# Designing a Minibinder for a Helix-Turn-Helix Domain: Grease Between Two Kinds of Charge

The target is an HTH domain-containing protein from Candidatus Thorarchaeota. Its binding site poses a mixed chemical problem. F71, W79, I69 and A81 form a greasy patch on its strands, with P40 close by. Around this patch lie acidic residues (E39, D73, E74, E75) and basic ones (R58, K62, K67, K83). The strand from K67 to D73 also offers backbone groups for hydrogen bonding. A binder must therefore bury hydrophobic surface, place the right charge beside each neighbor, and keep its own strand in register.

Target sequence: MELDEIKTKTERELRYRRGRSRNYPRFKKLLAKYKEVGEPMSLEDVEKYMGVTHHTLRGYAKDLNMKMIIFTDEEGNRWLAFKEYPK

The binder is a 70-residue minibinder. Helix 1 lies over the greasy patch, strand 1 pairs with the target's strand, and helices 2 and 3 add contacts at the edges.

Starting design: QNSSSSSASRIKQLYRLARDMAEVSPKVLKELFGGDEGEVDVTFKEMLSIAEEYAPSEEYREQVEAIKSQ

In silico complex, binder last:
């Protein structure tokens, strides 16, 4: 029982590390592109590109000291932008 | 990257205008970009209303009106 719980936690940690290892560098490139262009990006497109939800993206952004901003347009489509946290 | 509709074009224009305004207007910065830490979630209508109310100059007000009339 306890050994099985330890195995389960380790497997979760390894999956998280593998996912972050693939996705975090990809997110950094996405953010660099965003900073260069300065335009909101389709949230749906970003989620498809990254393979994660905006909840995970928010975590990545926080790690880079970036505030994630979501805008809803007149048709109900959501757009993603970023701004540095005020310090 | 590329807009596919007029709504996409309008939200991009409004966002850019709001960012420019926030650099010279603490109220716009606070209302649109300084909400709850970790998340800002606003509609086009809310952004437009705040930009209109707190525009820091006539030039900015005219740009907000231009977006409204599109």
């Amino acid at each position: 029982m306890e050994l099985d719980e330890i195995k389960t936690k380790t497997e979760r940690e390894l999956r998280y590390r593998r996912g972050r290892s693939r996705n975090y560098p990809r997110f950094k490139k996405l953010l660099a592109k965003y900073k260069e262009v300065g335009e909101p990006m389709s949230l749906e497109d970003v989620e498809k590109y990254m393979g994660v939800t905006h909840h995970t993206l928010r975590g990545y952004a926080k790690d880079l000291n970036m505030k994630m901003i979501i805008f809803t347009d007149e048709e109900g489509n959501r757009w993603l932008a970023f701004k540095e946290y005020p310090k | 990257q590329n807009s596919s509709s007029s709504s996409a074009s309008r939200i991009k224009q409004l966002y850019r205008l709001a960012r420019d305004m926030a650099e010279v207007s603490p109220k716009v910065l606070k209302e649109l970009f300084g909400g709850d830490e970790g998340e800002v979630d606003v509609t086009f209508k809310e952004m437009l209303s705040i930009a209109e109310e707190y525009a820091p100059s006539e030039e900015y007000r005219e740009q907000v009106e231009a977006i409204k009339s599109q």

Structures and outcomes alike are computed here, not measured. Each round applies its substitutions to the best design so far.

## 1. A8E + I11K + Y15R

These three helix 1 substitutions are together predicted to destabilize the complex strongly, so the starting design stays in place. Before the change, A8 packs on W79, I11 on F71, D73 and W79, and Y15 on P40, F71 and A81 while hydrogen bonding to Y34. Afterward the model finds no placement it can trust, so no new contacts can be read. Putting three charged side chains over a greasy patch is a likely cause.

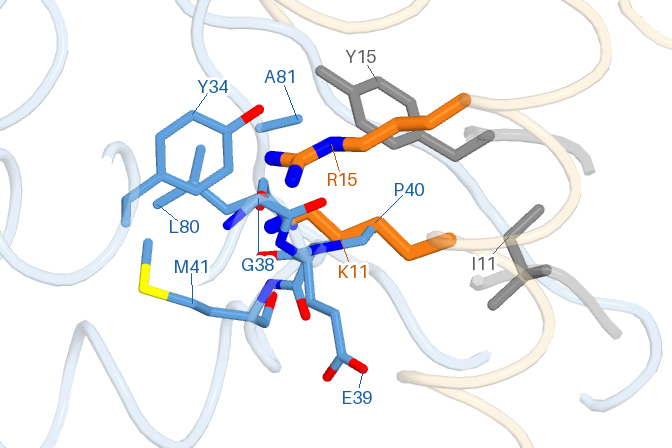
Y15R and I11K near the target's Y34, P40 and A81, with the old side chains in gray, the new ones in orange and the target in blue, the variant laid onto the earlier pose. The close-ups each come from a single predicted structure, whose polar contacts are dashed; only those that persist from model to model count as bonds in the text.

## 2. K12R + D36V + M47I

This set is computed to be unfavorable, and the best design so far is unchanged. On helix 1, K12 forms a salt bridge with E39 and packs on P40 and W79; R12 keeps the packing but loses the salt bridge, even though its charge is the same. In the loop, residue 36 only grazes K67 in either form, and on helix 3 both M47 and I47 pack on F71. The lost salt bridge may contribute to the result.

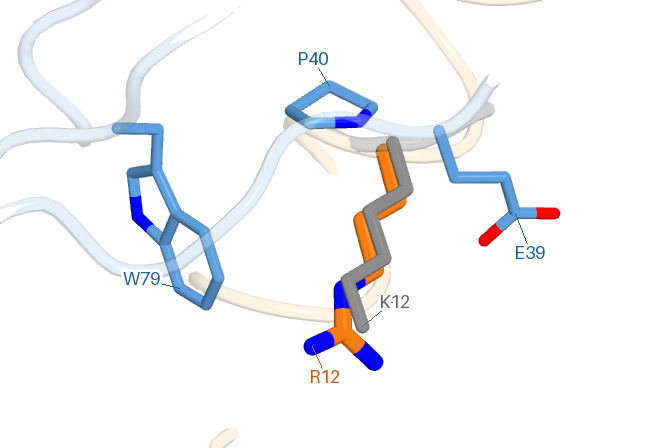
K12R beside the target's E39, P40 and W79.

## 3. R19L + L29Y + D41H

By the score, this combination is about level with the best design so far, which is kept. On helix 1, R19 has no lasting contact and L19 only grazes K83. On helix 2, Y29 packs on K83 as L29 does, and on strand 1, H41 packs on I70 as D41 does. Nearby, G38 and V40 gain backbone hydrogen bonds to M68, and E39 packs there too, yet these gains bring no predicted advantage.

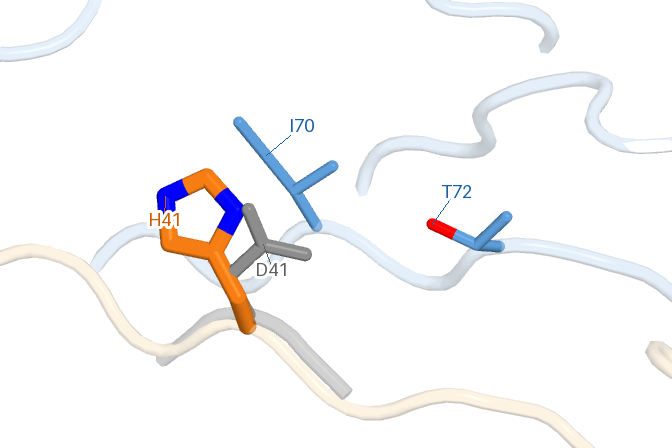
D41H near the target's I70 and T72.

## 4. Q1F + E39D + D41Y

The outcome is again roughly neutral, and nothing is carried forward. Residue 1, in the binder's leading loop, touches nothing steadily as Q or F. On strand 1, D39 preserves the salt bridge with R58 but not the packing on it, while Y41 makes only marginal contact with I70, where D41 packs. Keeping the negative charge opposite R58 may explain why so little changes.

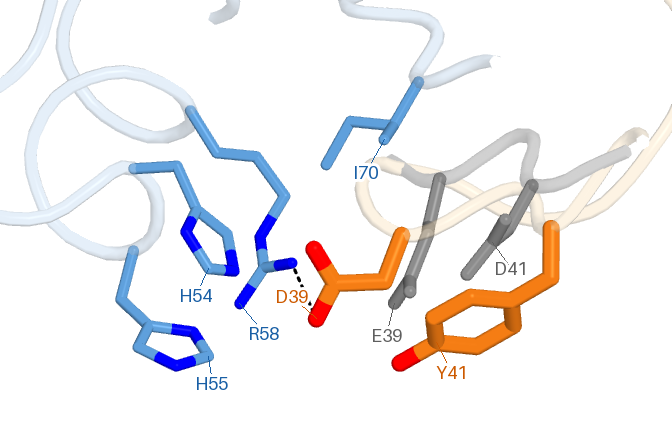
E39D and D41Y near the target's R58 and I70, the old binder laid onto the new pose.

## 5. G34Q + E37I

These loop substitutions make no clear difference by the score, and the best design so far stands. G34 brushes K67, whereas Q34 packs on P86; E37 lies near Y85, whereas I37 lies near K67. Strand 1 pays a price: V40 loses its packing on K67 and I69 and its backbone hydrogen bond with I70. The new contact and these losses may offset each other, though the contacts cannot prove it.

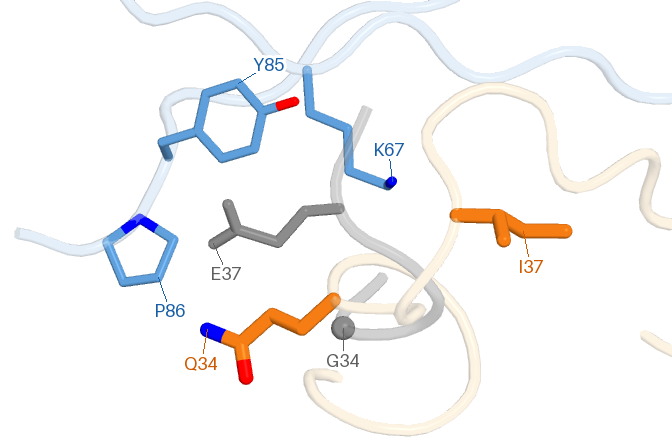
G34Q and E37I near the target's K67, Y85 and P86.

## 6. Q1E + I11K + K12G

This trio is far inferior by the score, and the best design so far is retained. I11 packs on F71, D73 and W79, while its neighbor K12 pairs with E39 and packs on P40 and W79; Q1 has no steady contact. The variant has no reliable modelled pose. A charge at 11 suits the greasy patch poorly, and glycine at 12 has no side chain to replace lysine's contacts, so both may matter.

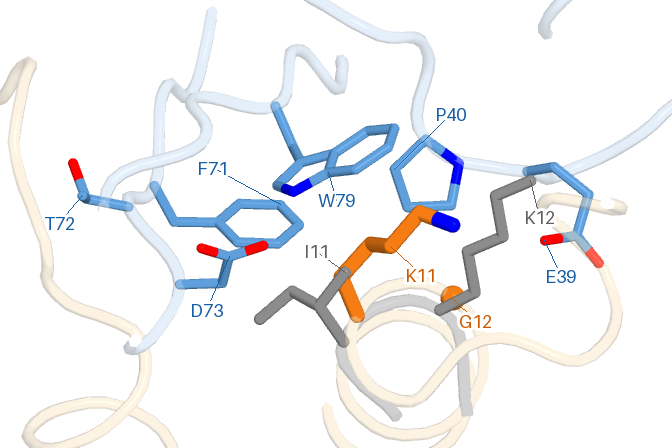
I11K and K12G near the target's E39, F71 and W79.

## 7. L29I + G35S

The pair is predicted to destabilize the complex, and the best design so far does not move. On helix 2, L29 packs on K83, but I29 makes no steady contact. In the loop, S35 keeps the backbone hydrogen bond to K67 that G35 makes. E39, itself unaltered, loses its salt bridge with R58. That lost charge pairing is a plausible contributor, but the round does not separate the two substitutions.

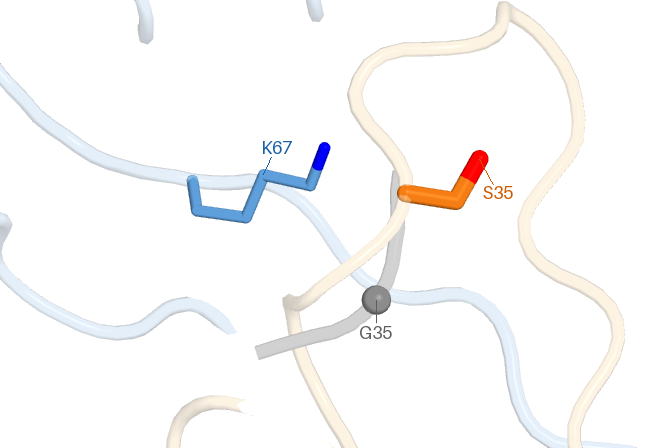
G35S beside the target's K67.

## 8. I11L + G35A + G38D

This combination is computed to be favorable and becomes the best design so far. L11 keeps the packing of I11 on F71, D73 and W79 and adds P40. A35 retains the backbone hydrogen bond to K67. At the loop's end, G38 has a backbone hydrogen bond to R58; D38 instead forms a salt bridge with K62. Some packing by K12 on P40 and V40 on K67 disappears. A new negative charge near a lysine is one likely benefit.

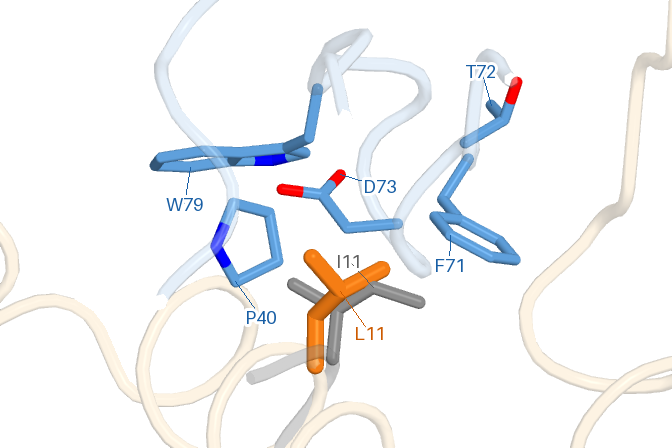
I11L over the target's P40, F71, D73 and W79.

## 9. R16K + D38L + V42W

Measured against the new best, this set is inferior by the score and is dropped. On helix 1, K16 maintains the salt bridge with E39 and also packs on it. L38 gives up the salt bridge with K62 for glancing contact with R58 and M68. On strand 1, W42 still packs on F71 and bonds to the backbone of T72, but loses the backbone hydrogen bond with I70. The lost charge at 38 and the bulk at 42 are both plausible causes.

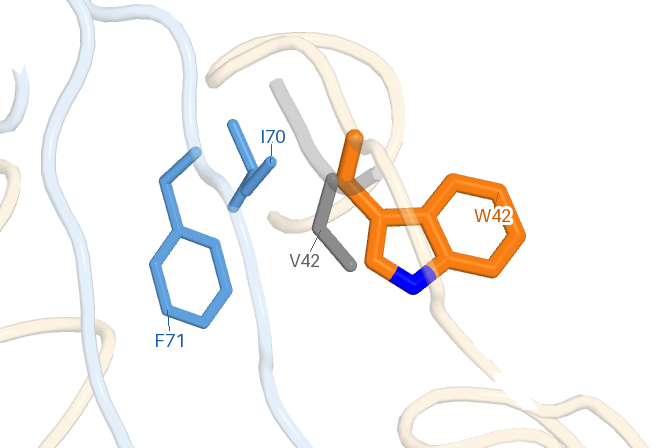
V42W near the target's I70 and F71.

## 10. Q1I + L11M

The two substitutions are together computed to be unfavorable, leaving the best design so far as it was. Residue 1 has no steady contact before or after. M11 still packs on F71, D73 and W79 but no longer on P40. Other contacts appear, including L29 on K83 and a backbone hydrogen bond between V40 and M68, yet they do not rescue the score. Leucine's contact with P40 may be part of the difference.

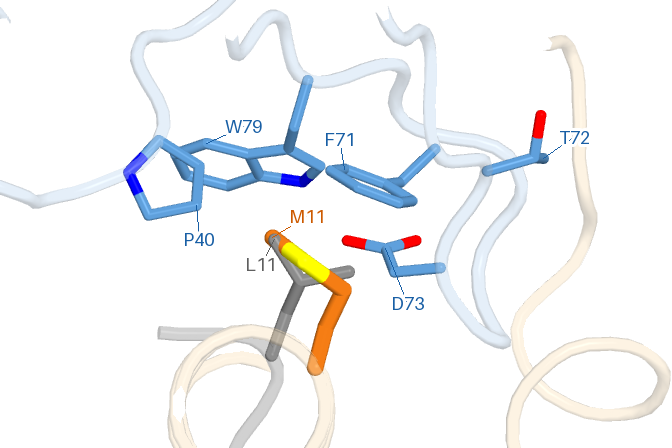
L11M near the target's P40, F71, D73 and W79.

## 11. V42G + F44H

This pair is predicted to be strongly destabilizing, and the best design so far remains. V42 forms backbone hydrogen bonds with I70 and T72 and packs on F71. F44, at helix 3, bonds to the backbone of T72 and packs on D73 and E74. The variant has no dependable pose. G42 has no side chain to cover F71, and H44 is more polar than phenylalanine, so losing hydrophobic surface is a reasonable inference.

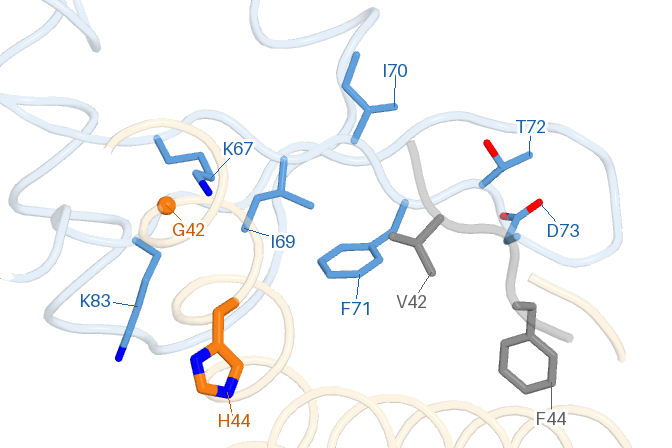
V42G and F44H near the target's I70, F71, T72 and D73, the variant laid onto the earlier pose.

## 12. R16Y + L32R + V42F

Here, too, the prediction is much worse, and no substitution is kept. R16 forms a salt bridge with E39, L32 on helix 2 lightly touches I69, and V42 packs on F71 while pairing with the target's strand. No trustworthy arrangement emerges for the variant. Y16 cannot supply arginine's positive charge to E39, which may hurt, but the shares of R32 and F42 remain unknown.

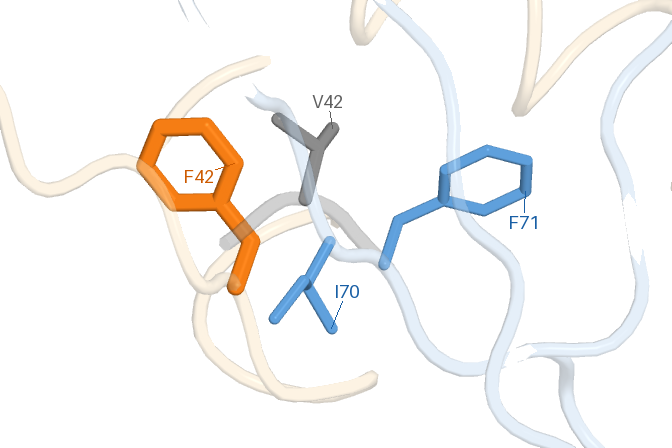
V42F near the target's I70 and F71.

## 13. S7R + L11G + K12Y

These helix 1 substitutions are far inferior by the score, so the best design so far holds. S7 packs on D73 and E75, L11 on the greasy patch, and K12 on W79 while pairing with E39. In the variant the binder sits differently: G11 and Y12 have no steady contact, and R7 lies near K62, a like charge. Losing both the leucine and the lysine anchors probably weakens the original arrangement.

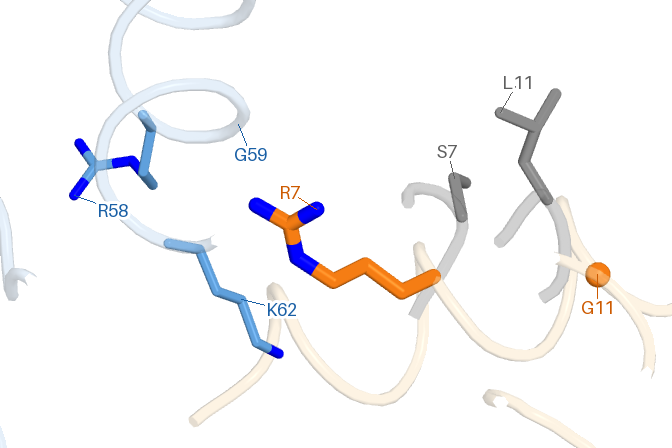
L11G and S7R near the target's R58, G59 and K62, the old binder laid onto the new pose.

## 14. S7A + L29Q + D41H

This set is predicted to stabilize the complex and is carried forward as the best design so far. A7 packs on D73 and E75 just as S7 does, Q29 still only skims K83, and H41 packs on I70 like D41. The visible gains lie elsewhere: R10 packs on E74, and D38 packs on K62 and forms a backbone hydrogen bond with M68. The contacts do not show which substitution deserves credit.

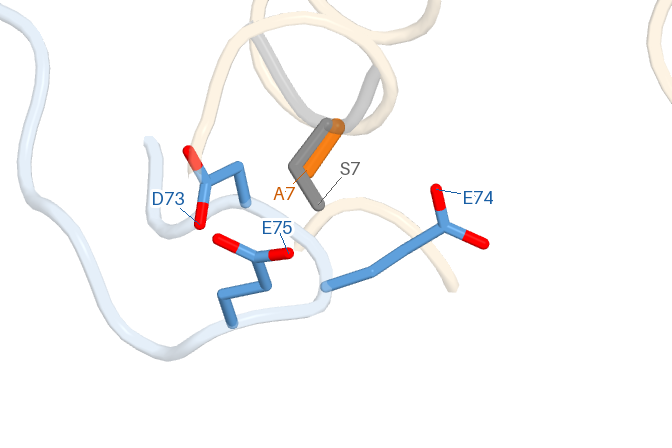
S7A near the target's D73, E74 and E75.

## 15. L32V + D36G

The pair is superior by the score and becomes the best design so far. On helix 2, L32 has no steady contact, while V32 packs on F71. In the loop, G36 brushes K67 and Y85, which D36 does not reach. Q29 now hydrogen bonds to K83, G34 makes a backbone hydrogen bond to K67, and E37 forms a salt bridge with K67. D38's backbone hydrogen bond to Y85 and E39's packing on I70 are lost. Extra hydrophobic contact with F71 may help.

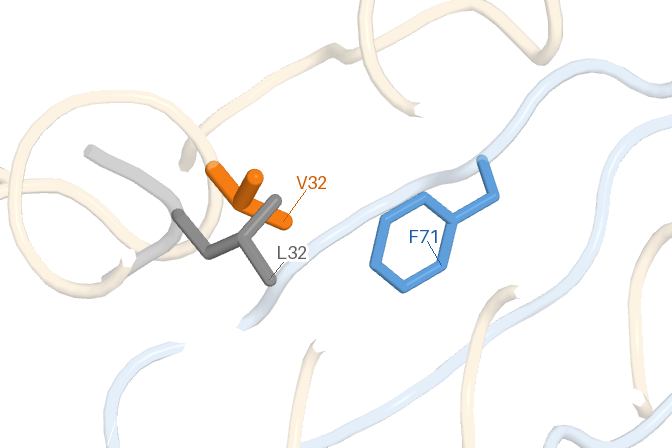
L32V beside the target's F71.

## 16. R10I + R19I

Replacing these helix 1 arginines is computed to be unfavorable, and the best design so far persists. R10 packs on E74 and forms a salt bridge with it; I10 has no steady contact. R19's side chain hydrogen bonds to the backbone of G38, whereas I19 packs on K83. V32 also loses its packing on F71. Isoleucine cannot replace arginine's charge or polar bonding, a likely reason for the decline.

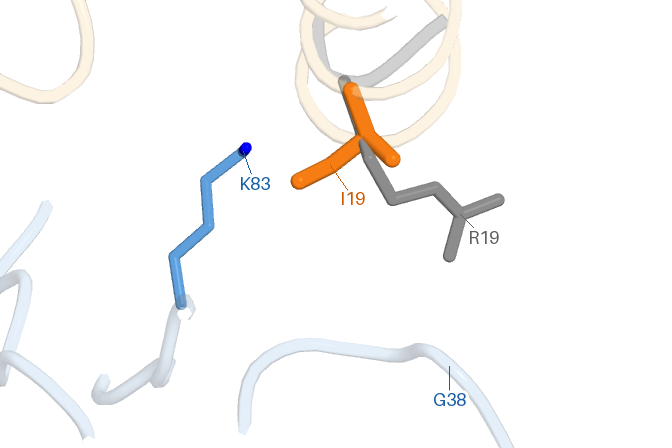
R19I near the target's G38 and K83.

## 17. V32W + E39Q + F44R

This combination is predicted to destabilize the complex strongly, and it is set aside. W32 still packs on F71. Q39 packs on R58, M68 and I70 but, being neutral, loses the salt bridge with R58. R44 keeps the backbone pairing with T72 and gains a salt bridge with E74, but no longer packs on D73. Q29's hydrogen bond to K83 and F33's backbone hydrogen bond to K67 also vanish. The lost charge at 39 may matter, but it cannot be isolated.

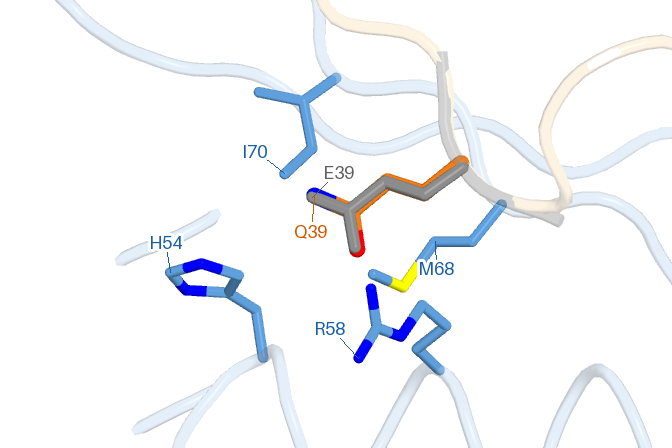
E39Q near the target's R58, M68 and I70.

## 18. A7E + V42I

The final pair is inferior by the score, and the best design so far is unchanged. A7 packs on D73 and E75; E7 still packs on E75 but brings a like charge close to it. I42 retains V42's backbone hydrogen bonds and its packing on F71. Elsewhere, R10 loses packing on E74, K12 on W79 and V32 on F71. Repulsion between acidic side chains at position 7 is the simplest inference.

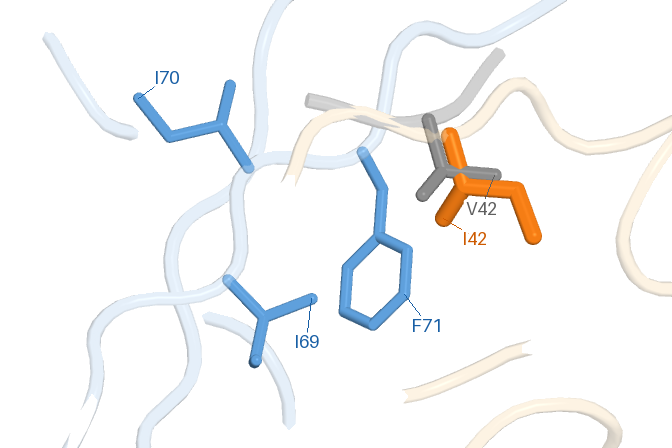
V42I near the target's I69, I70 and F71.

## The final design

The overall best is the design from round 15, which carries S7A, I11L, L29Q, L32V, G35A, D36G, G38D and D41H. It is computed to be far superior to the start.

Final design: QNSSSSAASRLKQLYRLARDMAEVSPKVQKEVFGAGEDEVHVTFKEMLSIAEEYAPSEEYREQVEAIKSQ

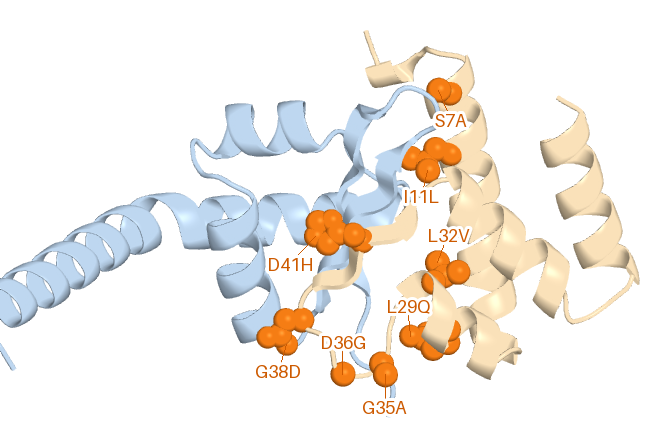
The whole final complex, with the target in pale blue, the binder in pale orange and the side chains that differ from the start as orange spheres.

## What this target wants from a binder

The predictions favor a hydrophobic center on helix 1. Position 11 carries much of it: leucine is the side chain kept, while lysine, methionine and glycine all appear in losing combinations. A8 and Y15 cover W79, F71 and A81, and the one round that puts charges there fares badly.

Around that center, charge should oppose charge. K12 and R16 face the target's E39, and R10 faces E74. Acidic residues suit the basic side: D38 pairs with K62 and E39 with R58, where aspartate is also tolerated. At position 7, small alanine is favored beside D73 and E75, while glutamate there adds a like charge.

On strand 1, V42 combines backbone pairing with packing on F71. Glycine, tryptophan, phenylalanine and isoleucine all occur in losing sets, so valine is the safest choice, though none was tested alone. F44 likewise outlasts histidine and arginine. V32 adds contact with F71, and Q29 can reach K83.

What to avoid, then, is charge over the greasy patch, lost salt bridges at its rim, and glycine where a side chain does the packing. Because substitutions were always combined, these are preferences drawn from predictions, not proven rules.